# A nanobody interface with competence protein ComFB

The target is competence protein ComFB from an Oscillospiraceae bacterium.

Target sequence: MNTEKIENIYLTLIGQMEDAFCVPGVENLFAEGSECDCSYTQMLDAYGRLRDRLGVDDEDADVEQIINALRKIEKIISMKMFEYGMNFAGG

Starting nanobody, numbered sequentially along the chain: QVQLQESGGGLVQAGGSLKLSCTASGLGVRKANLGWFRQIARKKREFVASIRGYDGYTNYLDSVKGRFIISRDDAKNTLYLQMNSLKPEDTAVYYCAALVLGILSRDADDYDYWGQGTQVTVSS

Backbone model:
Amino acid sequence: MNTEKIENIYLTLIGQMEDAFCVPGVENLFAEGSECDCSYTQMLDAYGRLRDRLGVDDEDADVEQIINALRKIEKIISMKMFEYGMNFAGG
Amino acid sequence: QVQLQESGGGLVQAGGSLKLSCTASGLGVRKANLGWFRQIARKKREFVASIRGYDGYTNYLDSVKGRFIISRDDAKNTLYLQMNSLKPEDTAVYYCAALVLGILSRDADDYDYWGQGTQVTVSS
């Protein structure tokens, strides 16, 4: 229950839940035009320009590793911060 | 609860076609990075194809390029894999997977959500 509920909040927050399943009271930080949406789009655009300059195929494994490693770090920290918030907020 | 459910697998003769579906529940496929992986017994899951939810950018394993087509229908919250000109070496359990906020990856370990898999068997 705790893990599944936290996951639903996270997915709602990043705009990835189906509308019918969104957690009430949780905003979408990735709404069109938001700072998160724009930053993510800028990252995608920069990757596209880098691929063009390198003349590589559709993907570059090193760039993928950098981006996805940072995403994993972000998710782990976010989930842990929420967990600690719940545990210490009970105080 | 987030669920991914594959369907459309089965037995087909070499040269034939199958269309796999992956219906998501809870998770929206729009803006998600989605992939198909396949597994032959006791081996690691092999990347097959991926599609970026944001703009529809696709990538393919070299051996399936030109034969397989990944697509999605955001209104149906469903990912597809059209498999044409099937070969016996395409025999595997096929899994759909989702990776949110990152970018497309060929590494199965990067994906957060997985379906249960659907068997595809190609006879000669």
């Amino acid at each position: 229950m705790n893990t599944e509920k936290i996951e639903n909040i996270y997915l709602t927050l990043i705009g990835q839940m189906e509308d019918a399943f969104c957690v009430p009271g949780v905003e979408n930080l990735f709404a069109e035009g938001s700072e998160c949406d724009c930053s993510y789009t800028q990252m995608l655009d920069a990757y596209g320009r880098l691929r063009d300059r390198l003349g590589v195929d559709d993907e570059d494994a090193d760039v993928e590793q950098i981006i996805n490693a940072l995403r994993k770090i972000e998710k782990i920290i976010s989930m842990k911060m929420f967990e600690y918030g719940m545990n210490f907020a009970g105080g | 609860q987030v669920q991914l459910q594959e369907s459309g697998g089965g037995l087909v003769q070499a040269g034939g076609s199958l269309k796999l579906s992956c219906t998501a529940s809870g998770l929206g496929v729009r803006k998600a990075n989605l992939g198909w992986f396949r597994q032959i017994a006791r081996k690691k899951r092999e990347f097959v194809a991926s599609i970026r939810g944001y703009d529809g950018y696709t990538n393919y394993l070299d051996s399936v390029k030109g034969r397989f087509i990944i697509s999605r229908d955001d209104a149906k919250n469903t990912l597809y894999l059209q498999m044409n000109s099937l070969k016996p070496e395409d025999t595997a359990v096929y899994y759909c997977a989702a990776l949110v906020l990152g970018i497309l990856s060929r590494d199965a370990d990067d994906y957060d959500y997985w379906g249960q898999g659907t068997q595809v068997t190609v006879s000669s």

Every structure, gain, loss and neutral effect described here is estimated by computation, not measured.

## CDR1 and the contacts of CDR2 and CDR3

The first variant of the binder is Gly26Tyr+Asp110Asn. In CDR1, Gly26 hydrogen-bonds through its backbone to target Glu18; in CDR3, Asp110 meets target Asn68 and Arg71 and forms a salt bridge with Lys72. There is reason to expect stronger binding, and the variant becomes the incumbent. Tyr26 keeps the backbone bonds and lies against target Met17 and Phe21, while Asn110 trades the salt bridge for a hydrogen bond. The added nonpolar contact may help, although neither mutation is isolated.

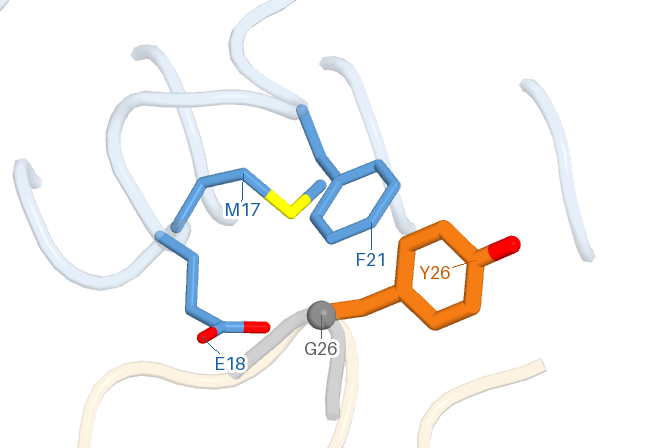
Gly26Tyr beside target Met17, Glu18 and Phe21, with old side chains in gray, new ones in orange and target residues in blue. These views use one predicted model apiece and draw its polar contacts as dashes; a bond that most other predictions lack is treated as absent in the text.

Lys31His+Tyr57Arg+Leu99Phe+Ile103Tyr spans all three CDRs. Lys31 grazes target Gln16 and Phe30, Tyr57 meets target Asp57 and Asp58, Leu99 rests on target Arg71, and Ile103 sits among target Tyr47, Val63, Glu64 and Ile67. The variant is predicted to be affinity-lowering and is dropped. His31 remains peripheral, Arg57 pairs with target Glu59 but approaches Arg51, and Phe99 adds target Asn68. Tyr103 shifts toward target Leu44 and Glu59, perhaps because its ring fits the original site poorly.

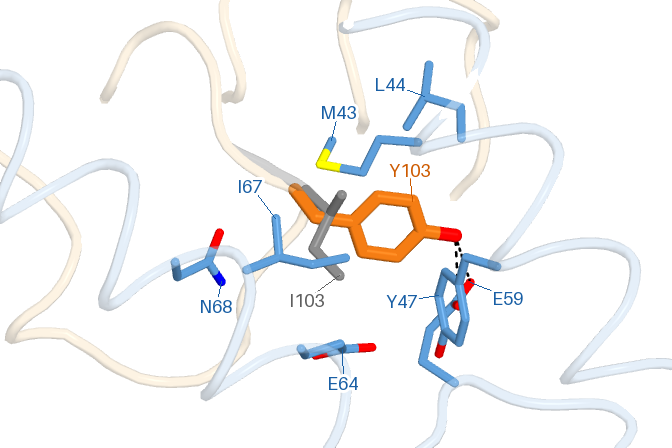
Ile103Tyr with target Met43, Leu44, Tyr47, Glu59, Glu64, Ile67 and Asn68.

Arg30Tyr replaces a CDR1 residue that only brushes target Gln16. According to the model, it likely has no effect on binding, so the incumbent stands. Tyr30 bonds to that glutamine through its backbone, which suggests that the side chain matters little.

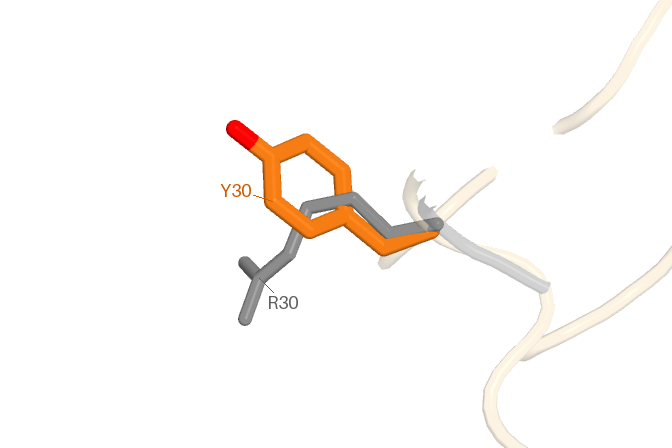
Arg30Tyr, with no target residue near enough to be drawn.

Asp107Asn removes a CDR3 charge that has no persistent partner on the target. Set against the incumbent, its predicted binding is indistinguishable, and it is not retained. Asn107 only skims target Glu64 and Gln65, probably too distantly to matter.

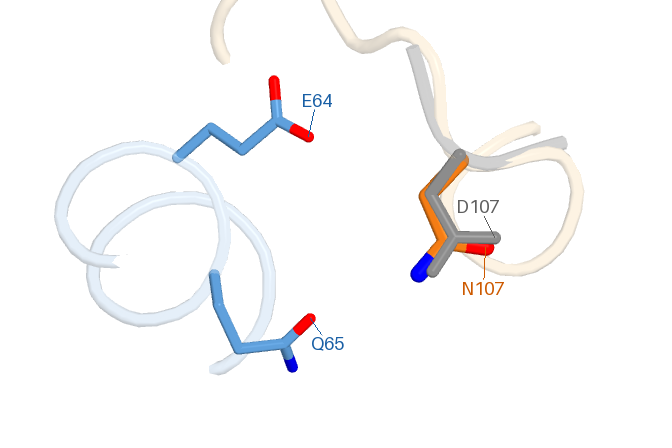
Asp107Asn near target Glu64 and Gln65.

In Tyr54Gly+Leu101Ile, the outgoing CDR2 tyrosine hydrogen-bonds to target Thr41 and leans on Leu44, while the CDR3 leucine contacts target Ile14, Phe30 and Arg71. Binding can be expected to weaken, and the incumbent stays. Ile101 keeps those partners and adds a backbone bond to target Tyr40, whereas Gly54 loses contact. The missing side chain is a plausible cause, though altered branching at 101 could contribute.

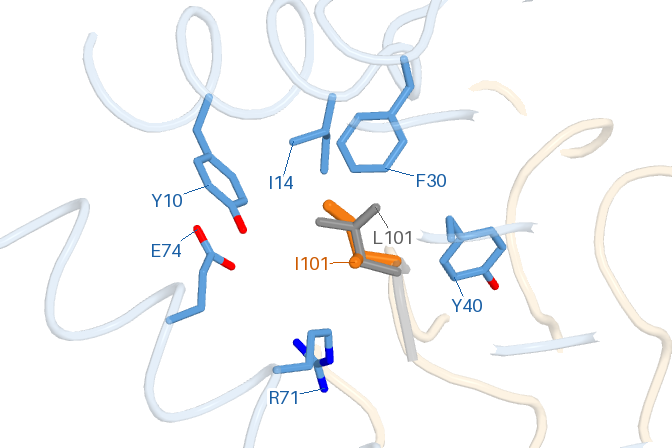
Leu101Ile among target Tyr10, Ile14, Phe30, Tyr40, Arg71 and Glu74.

Tyr54Lys+Tyr57Arg+Val100Pro+Asp107Asn again replaces the tyrosines facing target Thr41 and Leu44 and target Asp57 and Asp58. Val100 touches target Ile14 and Gln16, and Asp107 has no stable partner. The model classes the variant as affinity-enhancing, and all four mutations enter the incumbent. Lys54 retains target Leu44 and forms a salt bridge with Asp37, while Arg57 forms one with target Glu59 despite nearby Arg51. Pro100 keeps target Gln16, and Asn107 stays marginal. Charge complementarity may explain the gain, but Arg57 also appeared in a losing combination and cannot be credited alone.

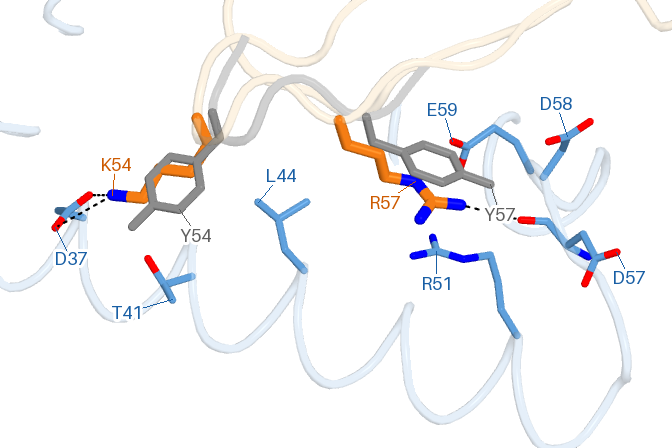
Tyr54Lys+Tyr57Arg with target Asp37, Thr41, Leu44, Arg51, Asp57, Asp58 and Glu59.

## CDR3 against the target helices

Gly102Glu adds a side chain where the binder's backbone hydrogen-bonds to target Tyr40. From what the model says, it likely diminishes binding greatly, and it is rejected. Glu102 keeps the bond and presses against target Asn68 and Arg71 without forming a salt bridge. The site may lack room, or the loop may need a conformation that glycine adopts most easily.

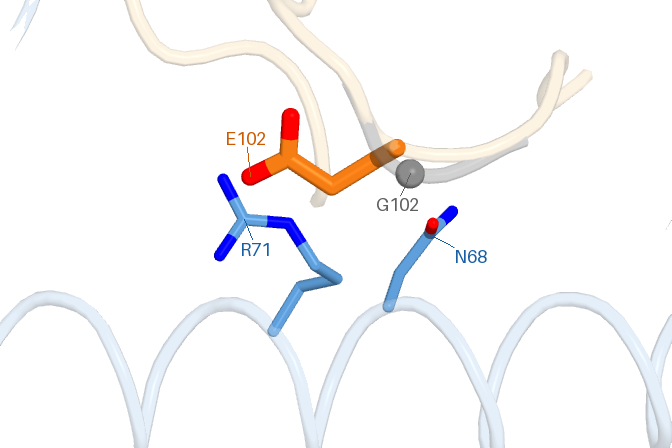
Gly102Glu beside target Asn68 and Arg71.

Leu99Gln+Leu101Tyr+Ser105Gln+Asp112Tyr alters CDR3 throughout. The leucines contact target Arg71 and target Ile14, Phe30 and Tyr40, respectively; Ser105 hydrogen-bonds to target Glu64, and Asp112 pairs with target Arg71 and Lys75. Predicted binding is far inferior to that of the incumbent, which remains. Both glutamines bond to target Asn68 and Tyr101 reaches target Glu74, but Tyr112 forms no salt bridges, and binder Ile103 loses its backbone bond to target Asn68. The new polar contacts apparently fail to offset these losses.

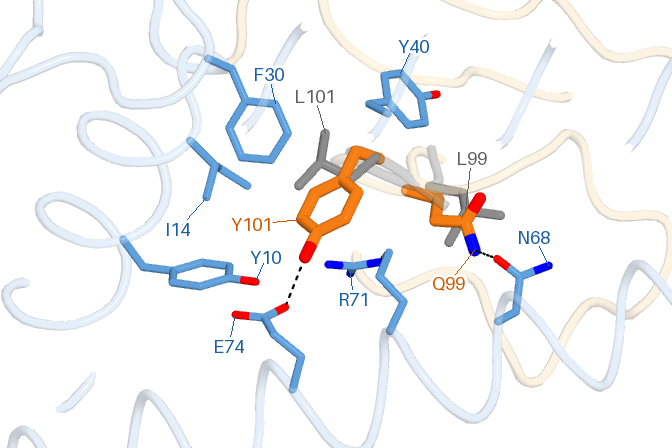
Leu101Tyr+Leu99Gln with target Tyr10, Ile14, Phe30, Tyr40, Asn68, Arg71 and Glu74.

## Around the target's Gln16 and Glu59 loops

Leu27Ser shortens a CDR1 side chain resting on target Gln16. There is reason to expect weaker binding, so leucine stays. Ser27 makes only glancing contact with target Gln16, Met17 and Glu18, suggesting that nonpolar bulk is useful here.

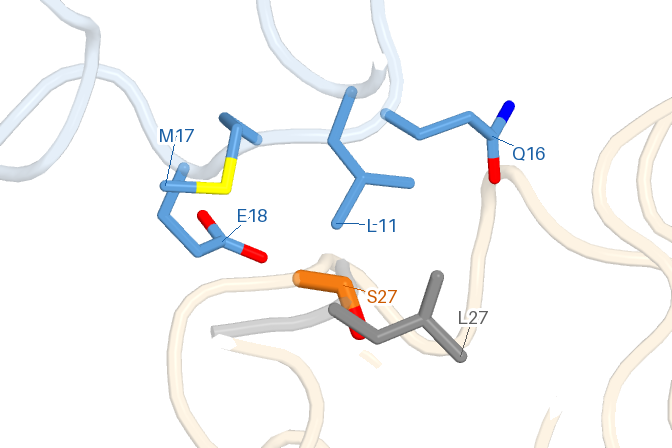
Leu27Ser near target Leu11, Gln16, Met17 and Glu18.

Leu27Asn+Arg52Lys+Leu104Arg+Arg106Tyr revisits that leucine. In CDR2, Arg52 lies on target Leu44 near Arg51; in CDR3, Leu104 touches target Glu59, and Arg106 engages target Asp58 and Glu64. The variant is predicted to be strongly affinity-lowering and is discarded. Lys52 and Arg104 form salt bridges with target Glu59 and Asp58, respectively, while Tyr106 manages only a hydrogen bond to the latter. Asn27 bonds to target Glu18, but binder Tyr26, Gly28 and Lys31 lose backbone bonds to that loop. Disturbed CDR1 pairing may outweigh the new ion pairs.

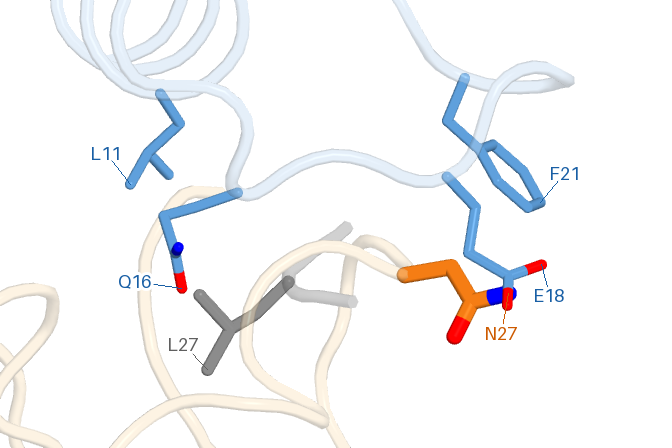
Leu27Asn with target Leu11, Gln16, Glu18 and Phe21.

Asn33Gln+Arg52Pro+Asn59Thr+Leu101Thr again involves all three CDRs. Asn33 grazes target Tyr40, Arg52 contacts target Leu44, Asn59 meets target Asp58 and Glu59, and Leu101 lies among target Ile14, Phe30 and Tyr40. The model indicates that binding likely falls sharply, leaving the incumbent in place. Gln33 remains marginal, Pro52 disengages, and Thr59 loses the hydrogen bond to target Glu59. Thr101 touches target Ile14 and Arg71 but neither aromatic ring. These losses probably accumulate.

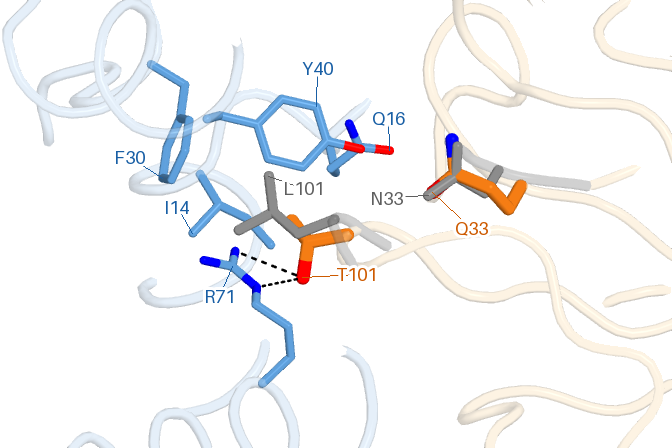
Leu101Thr+Asn33Gln with target Ile14, Gln16, Phe30, Tyr40 and Arg71.

## The helical face and its margins

Tyr113Met replaces a CDR3 tyrosine that lies against target Glu7 and hydrogen-bonds to it and to Lys75. Compared with the incumbent, its computed binding is inferior, and tyrosine is kept. Met113 only brushes target Leu11, probably lacking both the hydroxyl and the flat surface that suit this polar site.

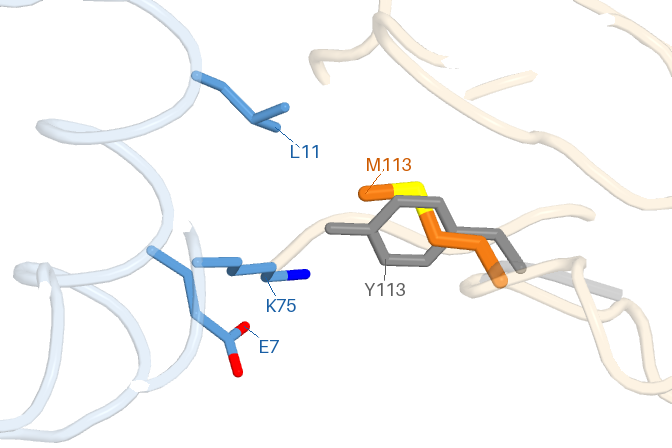
Tyr113Met near target Glu7, Leu11 and Lys75.

Ile103Val trims a CDR3 side chain lodged among target Tyr47, Val63, Glu64 and Ile67. Binding can be expected to strengthen, and this variant becomes the incumbent. Val103 exchanges target Val63 for Met43, keeping the other partners and the backbone bond to Asn68, while binder Asn110 gains a hydrogen bond to target Gln65. A smaller branched residue may seat better, consistent with the earlier loss involving tyrosine.

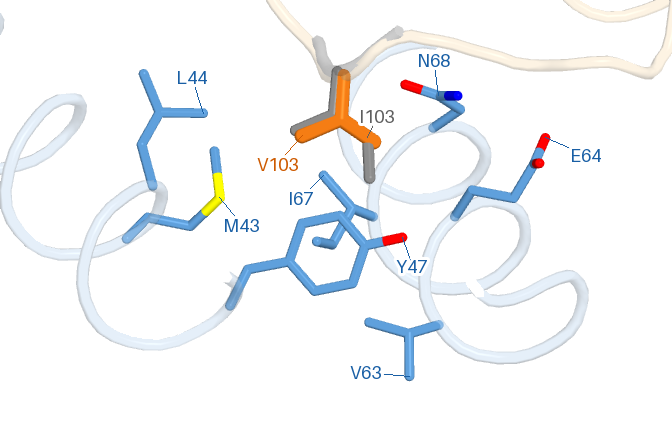
Ile103Val among target Met43, Leu44, Tyr47, Val63, Glu64, Ile67 and Asn68.

Arg52Phe removes a CDR2 residue that rests on target Leu44 close to the like charge of Arg51. It is predicted to be affinity-lowering and is not adopted. Phe52 keeps the leucine contact and ends the apparent repulsion, so its own contacts do not explain the result. The cost may be indirect: binder Arg57 loses its bonds to the backbone of target Asp57 and Asp58, and binder Lys31 its salt bridge with target Asp19.

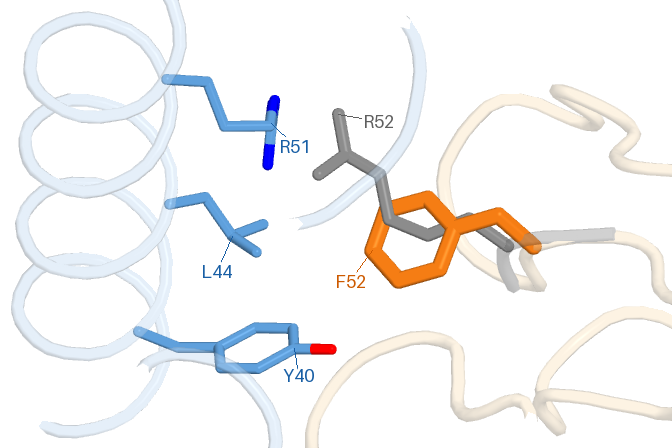
Arg52Phe with target Tyr40, Leu44 and Arg51.

Lys31Thr changes a CDR1 residue that now contacts target Gln16 and pairs with Asp19. By the model's account, it likely leaves binding unchanged, and lysine stays. Thr31 keeps the backbone bond to target Gln16 and adds a hydrogen bond to the backbone of Gly15, which may compensate for the lost salt bridge.

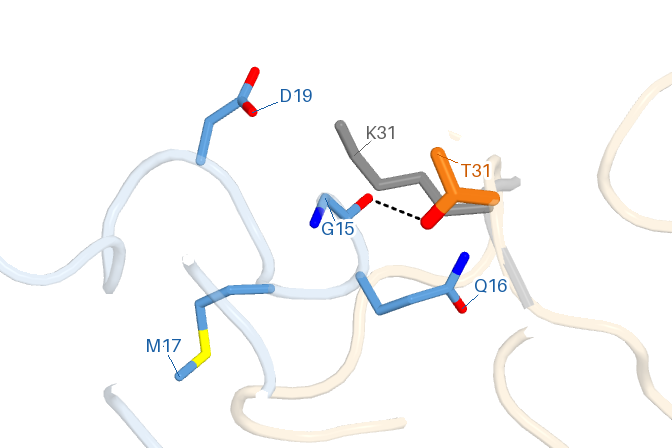
Lys31Thr beside target Gly15, Gln16, Met17 and Asp19.

Arg52Val+Leu99Gln+Gly102Ile+Leu104Ser replaces residues that contact target Leu44, Arg71, Tyr40 and Glu59, respectively. Against the incumbent, predicted binding is far inferior, and the variant is rejected. Val52 nearly disengages, while Gln99 and Ser104 hydrogen-bond to target Asn68 and Glu59. Ile102 pushes against target Ile67, Asn68 and Arg71, and binder Val103 loses target Met43 and its bond to Asn68. Crowding at 102 would fit the glutamate result, although the other mutations may share the cost.

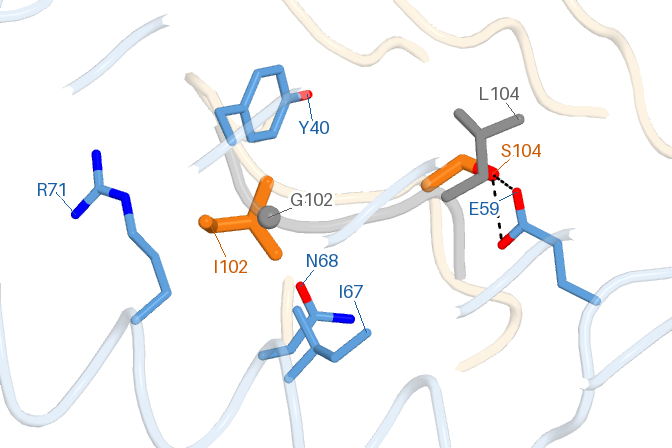
Gly102Ile+Leu104Ser with target Tyr40, Glu59, Ile67, Asn68 and Arg71.

## What the target asks of a binder

The best design carries Gly26Tyr+Tyr54Lys+Tyr57Arg+Val100Pro+Ile103Val+Asp107Asn+Asp110Asn. It is predicted to bind far better than the starting nanobody, through a confidently modelled interface.

Final sequence: QVQLQESGGGLVQAGGSLKLSCTASYLGVRKANLGWFRQIARKKREFVASIRGKDGRTNYLDSVKGRFIISRDDAKNTLYLQMNSLKPEDTAVYYCAALPLGVLSRNADNYDYWGQGTQVTVSS

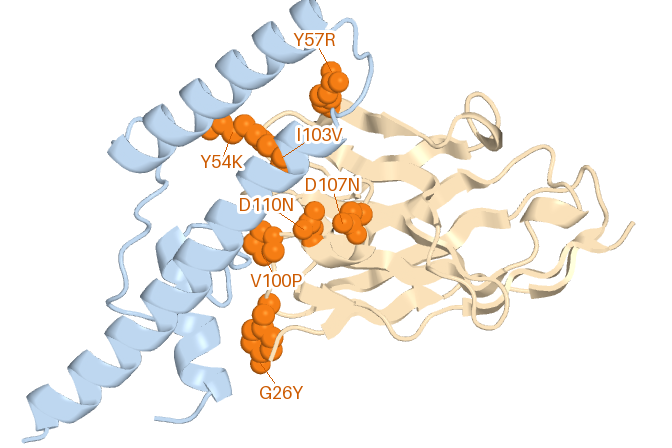
The final complex, with the target in pale blue, the binder in pale orange and side chains that differ from the start as orange spheres.

The predictions favor a closely fitting CDR3, with glycine at 102, a compact valine at 103 against target Met43, Tyr47 and Ile67, and Tyr113 at target Glu7. Combined mutations give weaker support for Leu101 among target Ile14, Phe30 and Tyr40, and for Asp112 opposite target Arg71 and Lys75.

In CDR1, they favor backbone pairing with target Gln16 and Glu18, supported by nonpolar Leu27 and probably by Tyr26 against target Met17 and Phe21. In CDR2, they favor keeping Arg52 and, as part of a combination, Lys54 and Arg57 facing target Asp37 and Glu59. Binder positions 30, 31 and 107 tolerate the single mutations tried.

The changes to avoid are added bulk at 102, a small polar residue at 27, and loss of the tyrosine at 113 or the arginine at 52, even where the replacement offers new contacts or relieves an apparent repulsion.